# Side-chain edits in a minibinder against peptidyl-tRNA hydrolase

An exposed leucine sits beside two glutamates on a helix of peptidyl-tRNA hydrolase, forming a small greasy patch with an acidic edge. This review follows edits to a 74-residue minibinder modelled against that site. All structures and outcomes were computed predictions, not laboratory measurements.

Target sequence: MVLITRKDLKLSSGKLAAQAGHAAVNCVLTARKLKPRLLEEWRNSGSRKIVCQVNNLEAMKRLYGEARELGLVTEMVKDAGRTEIPAGTITLLGIGPGPRRVIDELTGTLPLVK

Starting binder: MTALQRRLLARARRFYKRLVAEEWDENAPRPVKEVVAEVRFSYQLKEYVRQGRMDEAKALAAAHPERYERLLAS

The predicted pose of the binder on its target:
Amino acid sequence: MVLITRKDLKLSSGKLAAQAGHAAVNCVLTARKLKPRLLEEWRNSGSRKIVCQVNNLEAMKRLYGEARELGLVTEMVKDAGRTEIPAGTITLLGIGPGPRRVIDELTGTLPLVK
Amino acid sequence: MTALQRRLLARARRFYKRLVAEEWDENAPRPVKEVVAEVRFSYQLKEYVRQGRMDEAKALAAAHPERYERLLAS
């Protein structure tokens, strides 16, 4: 599973952690419906989650579209507007769980969040 | 949705179905890297067309003539 954030939002660590958790839950719920065997394999291999970043919303939307065209489990997270950013702001993209080689080929060049 | 967009979606669905539902055949002629590259190409071309950015769409197609031909034929 890869969780992709926007560098341009400069989210606080607490907000980033909450949004990443939200995306991971949504990805698991979607995979439970659509790909239950892949979900179980991912869970049994340690539920790996990698957090990467893209520069802006345009880059995130492109990655989302590419992942959907590949038939990957994908989830967008929108902020509820309770904190430092406007309501409805897309903050995070979750991809997977899914075929590791495909996800790595799509996202493997993205910088990790530090 | 255009006829081109429908073909792109059908191609991506076939590829994903083979990757997810069946074990990847090590002897398969099409590596994951090339299939991902084809989907990225087709998505970006479609987005340029949708946005009316036809000069950029033409440049992308011209840079990858074999991918463009496979896209139109599938």

The starting binder, the first lead, engaged the target through its second helix. Val32 rested against target Arg101 and Val102, Lys33 against target Glu105, and Val36 and Val39 against target Leu70 and its surroundings. Arg40 and Lys46 formed salt bridges with target Glu66 and Glu69, respectively. Tyr43 lay along the same target helix, and Gln44 hydrogen-bonded to target Arg62. Throughout, residues belong to the binder unless identified as the target's.

## Leu8Phe + Tyr16Phe + Tyr43Trp

Computed binding went down with Leu8Phe + Tyr16Phe + Tyr43Trp. Tyr43 had covered target Arg62, Gly65, Glu66 and Glu69, whereas Tyr16 only grazed the target and Leu8 made no lasting contact. Tryptophan may have fitted poorly there, but the mutant could not be placed reliably and no edit was isolated.

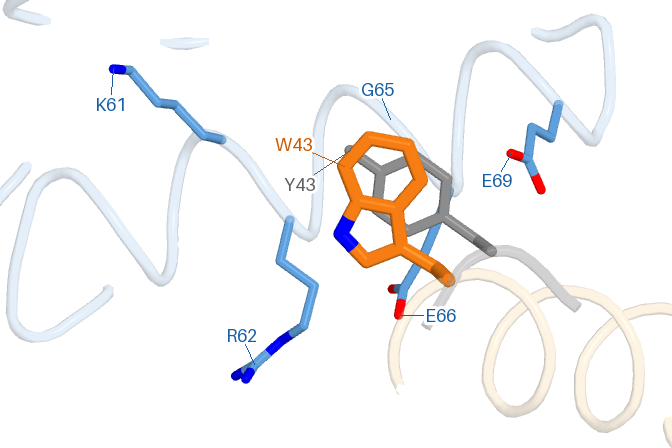
Tyr43Trp is shown with the old side chain gray, the new one orange, and target residues including Arg62, Glu66 and Glu69 blue. These views use one predicted model apiece and draw its polar contacts as dashes; only those that persist from model to model count as bonds in the text.

## Val20Ala + Trp24Leu + Val39Phe

Val20Ala + Trp24Leu + Val39Phe was predicted to diminish binding. Of the three original residues, only Val39 had touched the target consistently, at its Glu69 and Leu70. The mutant's position was uncertain, so contacts did not explain the loss.

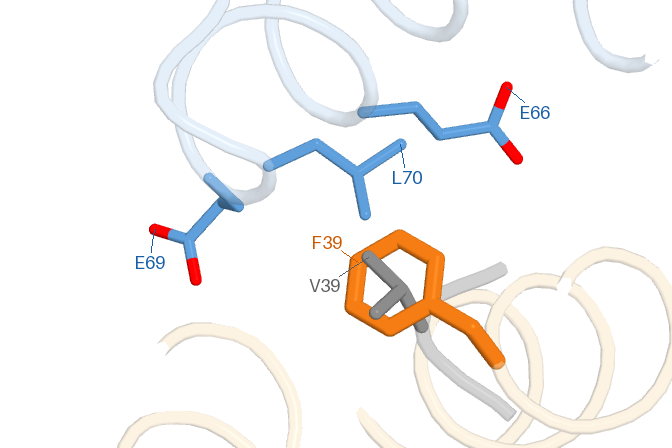
Val39Phe appears beside target Glu66, Glu69 and Leu70.

## Leu8Lys + Lys33Tyr + Val36Lys

With Leu8Lys + Lys33Tyr + Val36Lys, computed binding went down sharply. Val36 had nestled among target Leu70, Glu105 and Leu106, with Lys33 against the same glutamate. Putting a charge between two leucines was plausibly costly, though no dependable structure showed it.

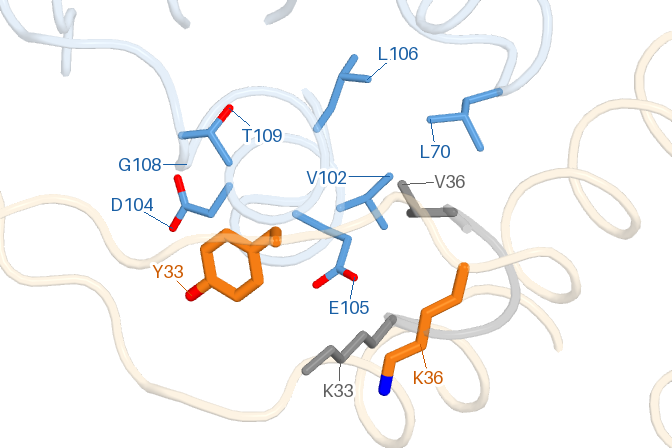
Val36Lys and Lys33Tyr are drawn with target Leu70, Val102, Glu105 and Leu106.

## Lys33Tyr + Tyr43His + Gln44Asp

Lys33Tyr + Tyr43His + Gln44Asp lowered computed binding and left the docking unresolved. Histidine offered less surface than Tyr43 had laid on the target helix, and aspartate, despite its suitable charge, may have been too short to reach target Arg62 as Gln44 had.

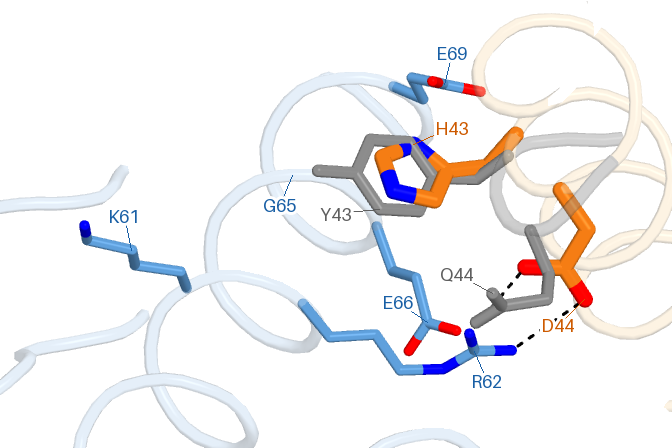
Tyr43His and Gln44Asp appear with target Arg62, Gly65, Glu66 and Glu69.

## Val36Ile + Arg40Met

Modelled binding fell for Val36Ile + Arg40Met. Arg40 had paired with target Glu66 while leaning on target Leu106. Methionine could supply a similar greasy stem but no charge, so losing the salt bridge was a likely cost. No reliable complex emerged to check this.

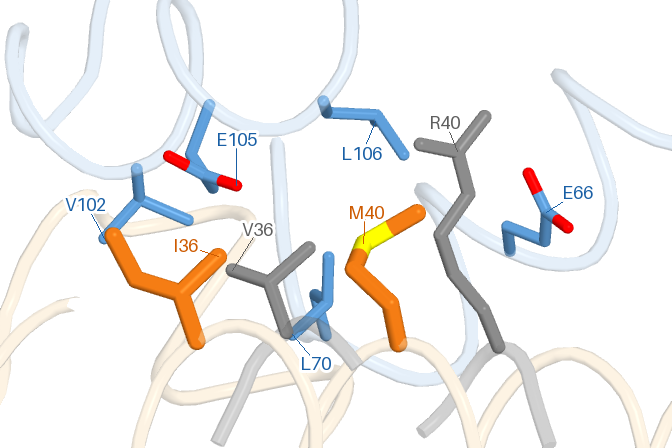
Arg40Met and Val36Ile are overlaid on the earlier pose, near target Glu66, Leu70 and Leu106.

## Ala12Glu + Arg40Met

Ala12Glu + Arg40Met was predicted to diminish binding greatly. The mutant, which found no settled position, again lacked the arginine that bridged to target Glu66. Ala12 had made no regular contact, but adding a negative charge while removing a positive one may have suited this acidic surface badly.

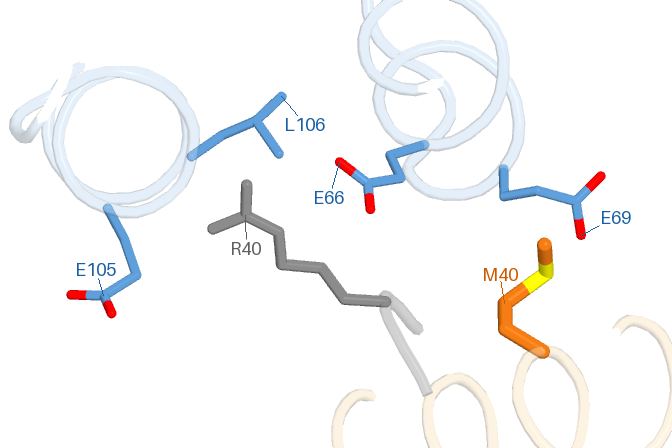
Arg40Met is superimposed on the earlier pose beside target Glu66, Glu69, Glu105 and Leu106.

## Ala12Leu + Val36Ile + Ala59Arg

Computed binding declined with Ala12Leu + Val36Ile + Ala59Arg. Of these positions, only 36 had been in the interface, which suggested little room for an extra methyl group between target Leu70 and Leu106. Without a trustworthy placement, indirect effects of the other edits remained possible.

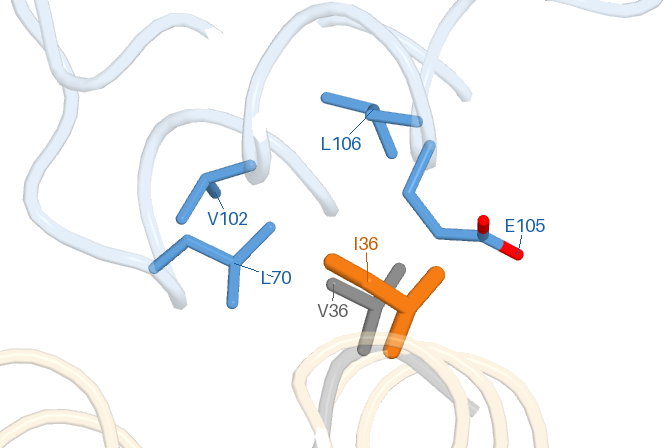
Val36Ile is shown among target Leu70, Val102, Glu105 and Leu106.

## Val36Asp + Tyr43Glu + Lys46His

Val36Asp + Tyr43Glu + Lys46His sent computed binding far down, with no clear bound arrangement. It put acids at positions that had faced target Glu105, Glu66 and Glu69, and removed the lysine paired with the last. Charge repulsion and lost packing probably both contributed.

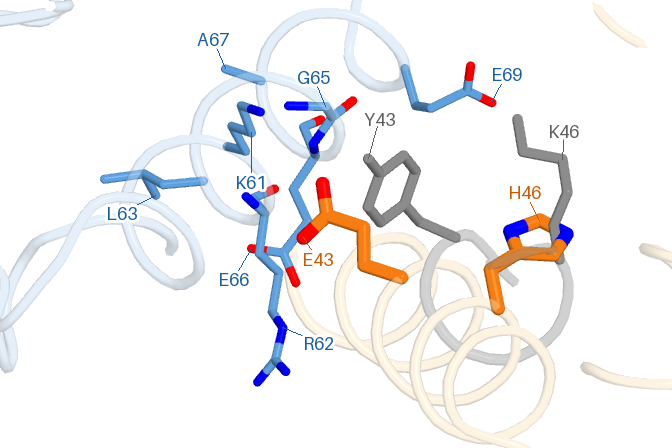
Tyr43Glu and Lys46His are laid onto the earlier pose by target Arg62, Glu66 and Glu69.

## Val39Phe

Val39Phe alone left computed binding about unchanged. The ring kept valine's contacts with target Glu69 and Leu70 and also reached target Glu66. The binder shifted, giving Arg40 a hydrogen bond to the backbone of target Leu106 but taking Val36 off target Leu70 and Leu106. Gains and losses apparently cancelled, and the edit was not kept.

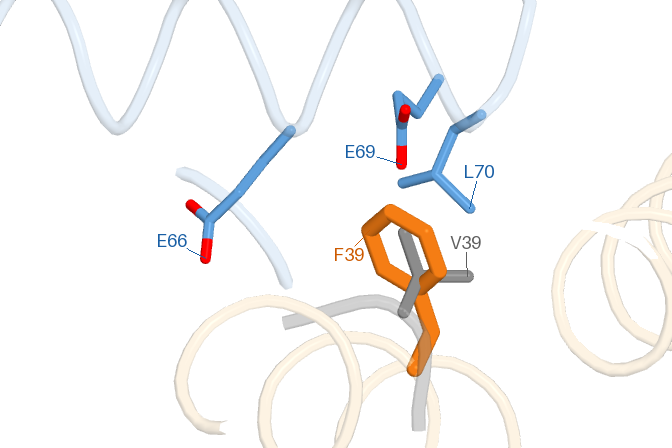
Target Glu66, Glu69 and Leu70 are drawn around Val39Phe.

## Arg13Val + Val36Met

A large drop in predicted binding followed Arg13Val + Val36Met. Arg13 had no stable target partner, so the longer methionine may have crowded valine's place by the target leucines. The mutant's geometry was too uncertain to confirm that.

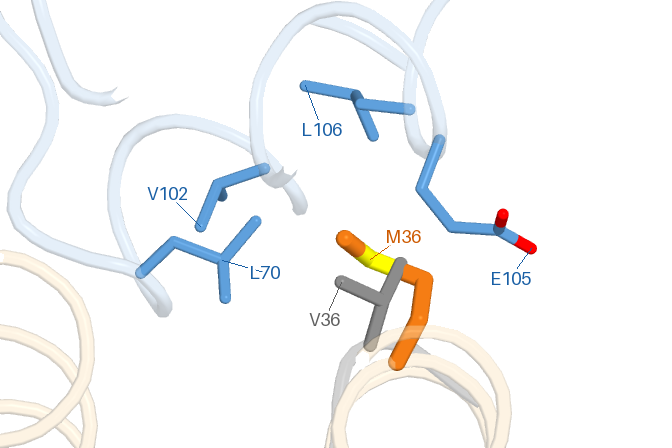
Val36Met appears with target Leu70, Val102, Glu105 and Leu106.

## Leu9Arg + Val32Asp

Leu9Arg + Val32Asp was predicted to diminish binding severely, and gave no credible docking. Val32 had lain against target Arg101 and Val102, where aspartate would probably be costly to strip of water. Leu9 had made no persistent target contact but may have supported the fold. The starting design remained the current lead.

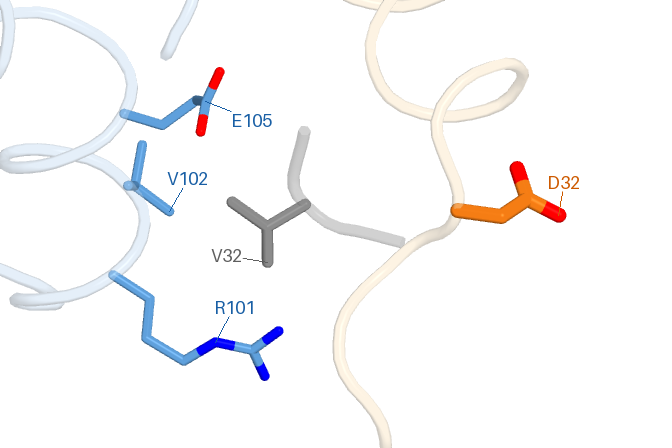
Val32Asp is overlaid on the earlier pose with target Arg101, Val102 and Glu105.

## Tyr16Arg + Val20Ala + Glu23Ala

Computed binding went up sharply with Tyr16Arg + Val20Ala + Glu23Ala. Where Tyr16 had only brushed target Leu70 and Gly71, Arg16 lay against target Glu69. Ala20 now met target Leu70, and the Ala23 backbone hydrogen-bonded to target Arg101. The unedited Trp24 gained contacts with target Lys35, Leu38 and Gly71, while Val39 lost touch with target Glu69.

Smaller side chains and a more positive charge may have let the first helix settle onto the target, although no single edit could be credited. This mutant became the current lead.

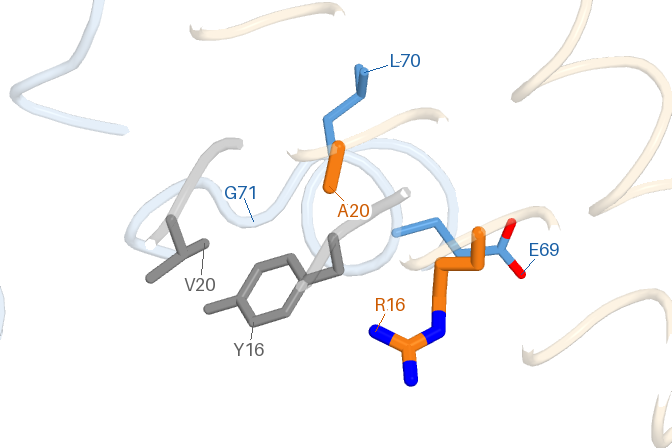
Tyr16Arg and Val20Ala appear with target Glu69, Leu70 and Gly71, the old binder laid onto the new pose.

## Arg16Asn

Arg16Asn was predicted to boost binding. Asparagine stayed against target Glu69 and added a hydrogen bond that arginine had not made. In this setting, a short, well-placed donor was apparently worth more than an unpaired positive charge. The edit was carried forward.

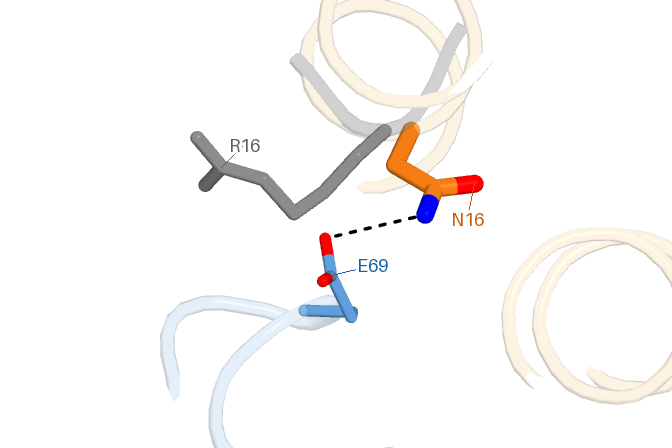
Arg16Asn is shown beside target Glu69.

## Asp25Val + Val32Asn + Arg40Tyr

Asp25Val + Val32Asn + Arg40Tyr brought computed binding far below that of the current lead, and the complex was poorly defined. Tyrosine could not reproduce the Arg40 salt bridge to target Glu66, and asparagine put a polar group where valine had met target Val102. Either might have hurt. Asp25 had only skimmed target Arg101.

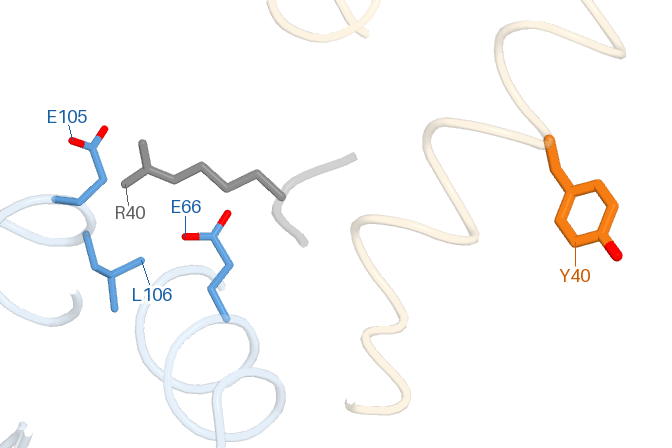
Arg40Tyr is set onto the earlier pose near target Glu66, Glu105 and Leu106.

## Ala20Phe + Arg40Ile

For Ala20Phe + Arg40Ile, computed binding went down steeply. Ile40 still touched target Glu66 but lost the salt bridge, along with arginine's packing and hydrogen bond to target Leu106. Phe20 covered target Leu70 and Gly71, and Val39 regained target Glu69, yet Val36 left target Leu106 and Tyr43 left target Arg62. The new packing seemingly could not replace what was lost.

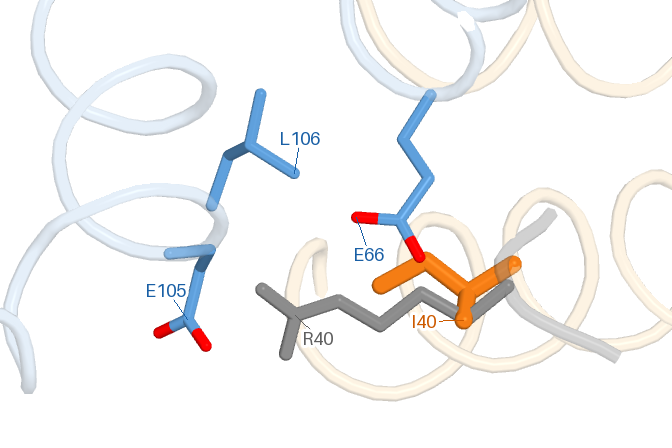
Arg40Ile is drawn with target Glu66, Glu105 and Leu106.

## Glu26Gln + Arg40Trp + Gln44Glu

Glu26Gln + Arg40Trp + Gln44Glu greatly diminished predicted binding. Gln26 stayed against target Arg101, the Asp25 backbone gained a hydrogen bond to it, and Glu44 turned a faint contact with target Arg62 into a salt bridge. Trp40, however, kept only the packing against target Glu66. Losing arginine's other interactions probably outweighed the gains.

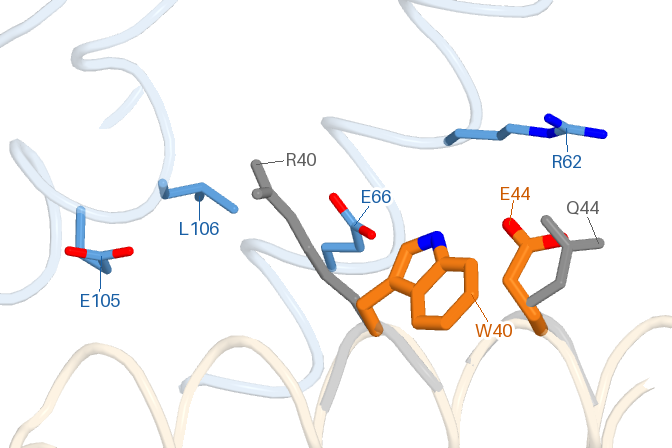
Arg40Trp and Gln44Glu appear with target Arg62, Glu66, Glu105 and Leu106.

## Val32Tyr + Val36Tyr + Arg40Tyr

Modelled binding dropped heavily with Val32Tyr + Val36Tyr + Arg40Tyr. Three bulky rings replaced the bridging arginine and two compact valines that had fitted against target residues including Val102 and Leu106. Crowding and lost charge pairing were likely causes, but no convincing arrangement was found.

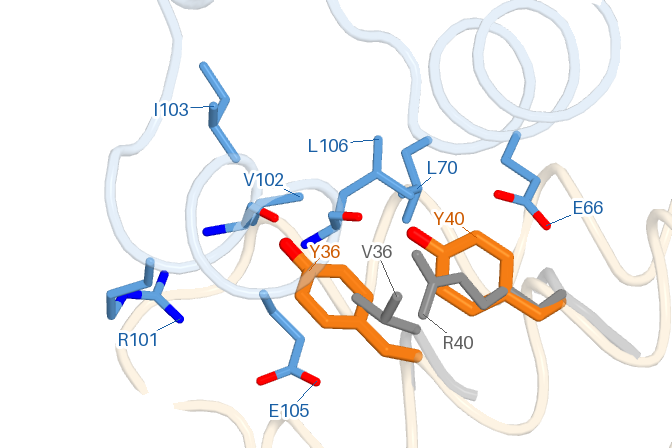
Arg40Tyr and Val36Tyr are superimposed on the earlier pose among target Glu66, Leu70, Glu105 and Leu106.

## Asn16Arg + Val39Phe

Computed binding went up with Asn16Arg + Val39Phe, and both edits were kept. Arg16 now formed a salt bridge with target Glu69 in place of asparagine's hydrogen bond. Phe39 spread from target Leu70 onto target Glu66 and Glu69, while Val36 again lost both target leucines.

Arginine had earlier trailed asparagine, and Val39Phe had been neutral in the starting design. The ring may have helped position arginine for pairing, or may itself have become useful once the first helix was engaged.

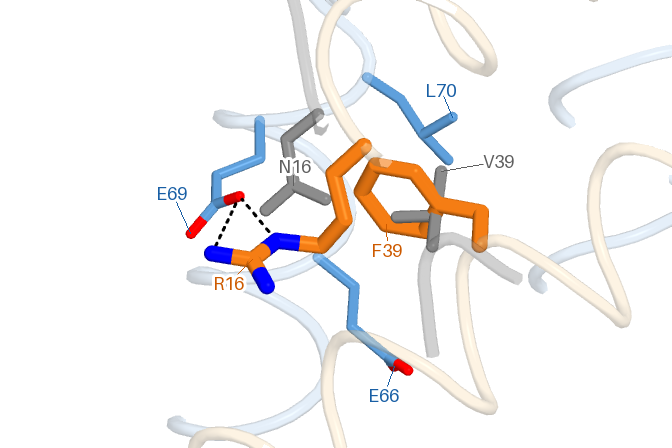
Val39Phe and Asn16Arg are shown with target Glu66, Glu69 and Leu70.

## Tyr16Arg + Val20Ala + Glu23Ala + Val39Phe

The best design overall carried these four edits. Its interface was confidently modelled, and its predicted binding was far above that of the start.

Final binder: MTALQRRLLARARRFRKRLAAEAWDENAPRPVKEVVAEFRFSYQLKEYVRQGRMDEAKALAAAHPERYERLLAS

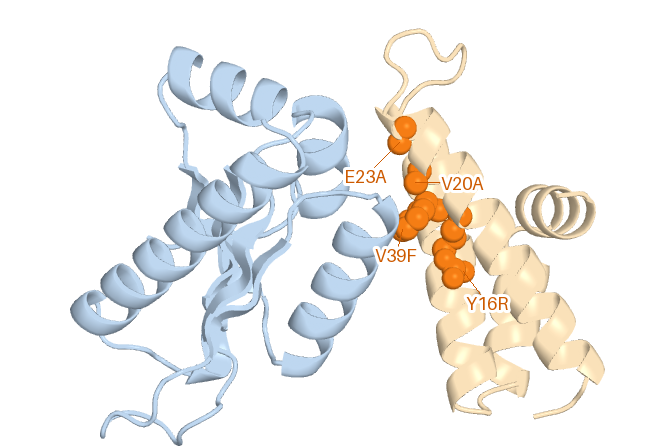
The whole complex is shown with the target pale blue, the binder pale orange, and side chains that differ from the start as orange spheres.

The predictions favored a binder that laid two helices around target Leu70 and met the neighbouring glutamates with positive or hydrogen-bonding groups. That meant Arg40 for target Glu66 and the backbone of target Leu106, and Lys46 plus position 16 for target Glu69. Asparagine at 16 did better alongside Val39, but arginine with Phe39 ranked highest. Small residues at 20 and 23 accompanied the engagement of Trp24, while compact valines at 32 and 36, the Tyr43 ring and the Gln44 amide completed the main contact surface.

The predictions disfavored every mutant that replaced Arg40, Tyr43, Val32 or Val36, although each of those replacements came with other edits. On that evidence, the changes to avoid were an uncharged residue at 40, bulky or polar residues at 32 and 36, and acids facing the target's glutamates.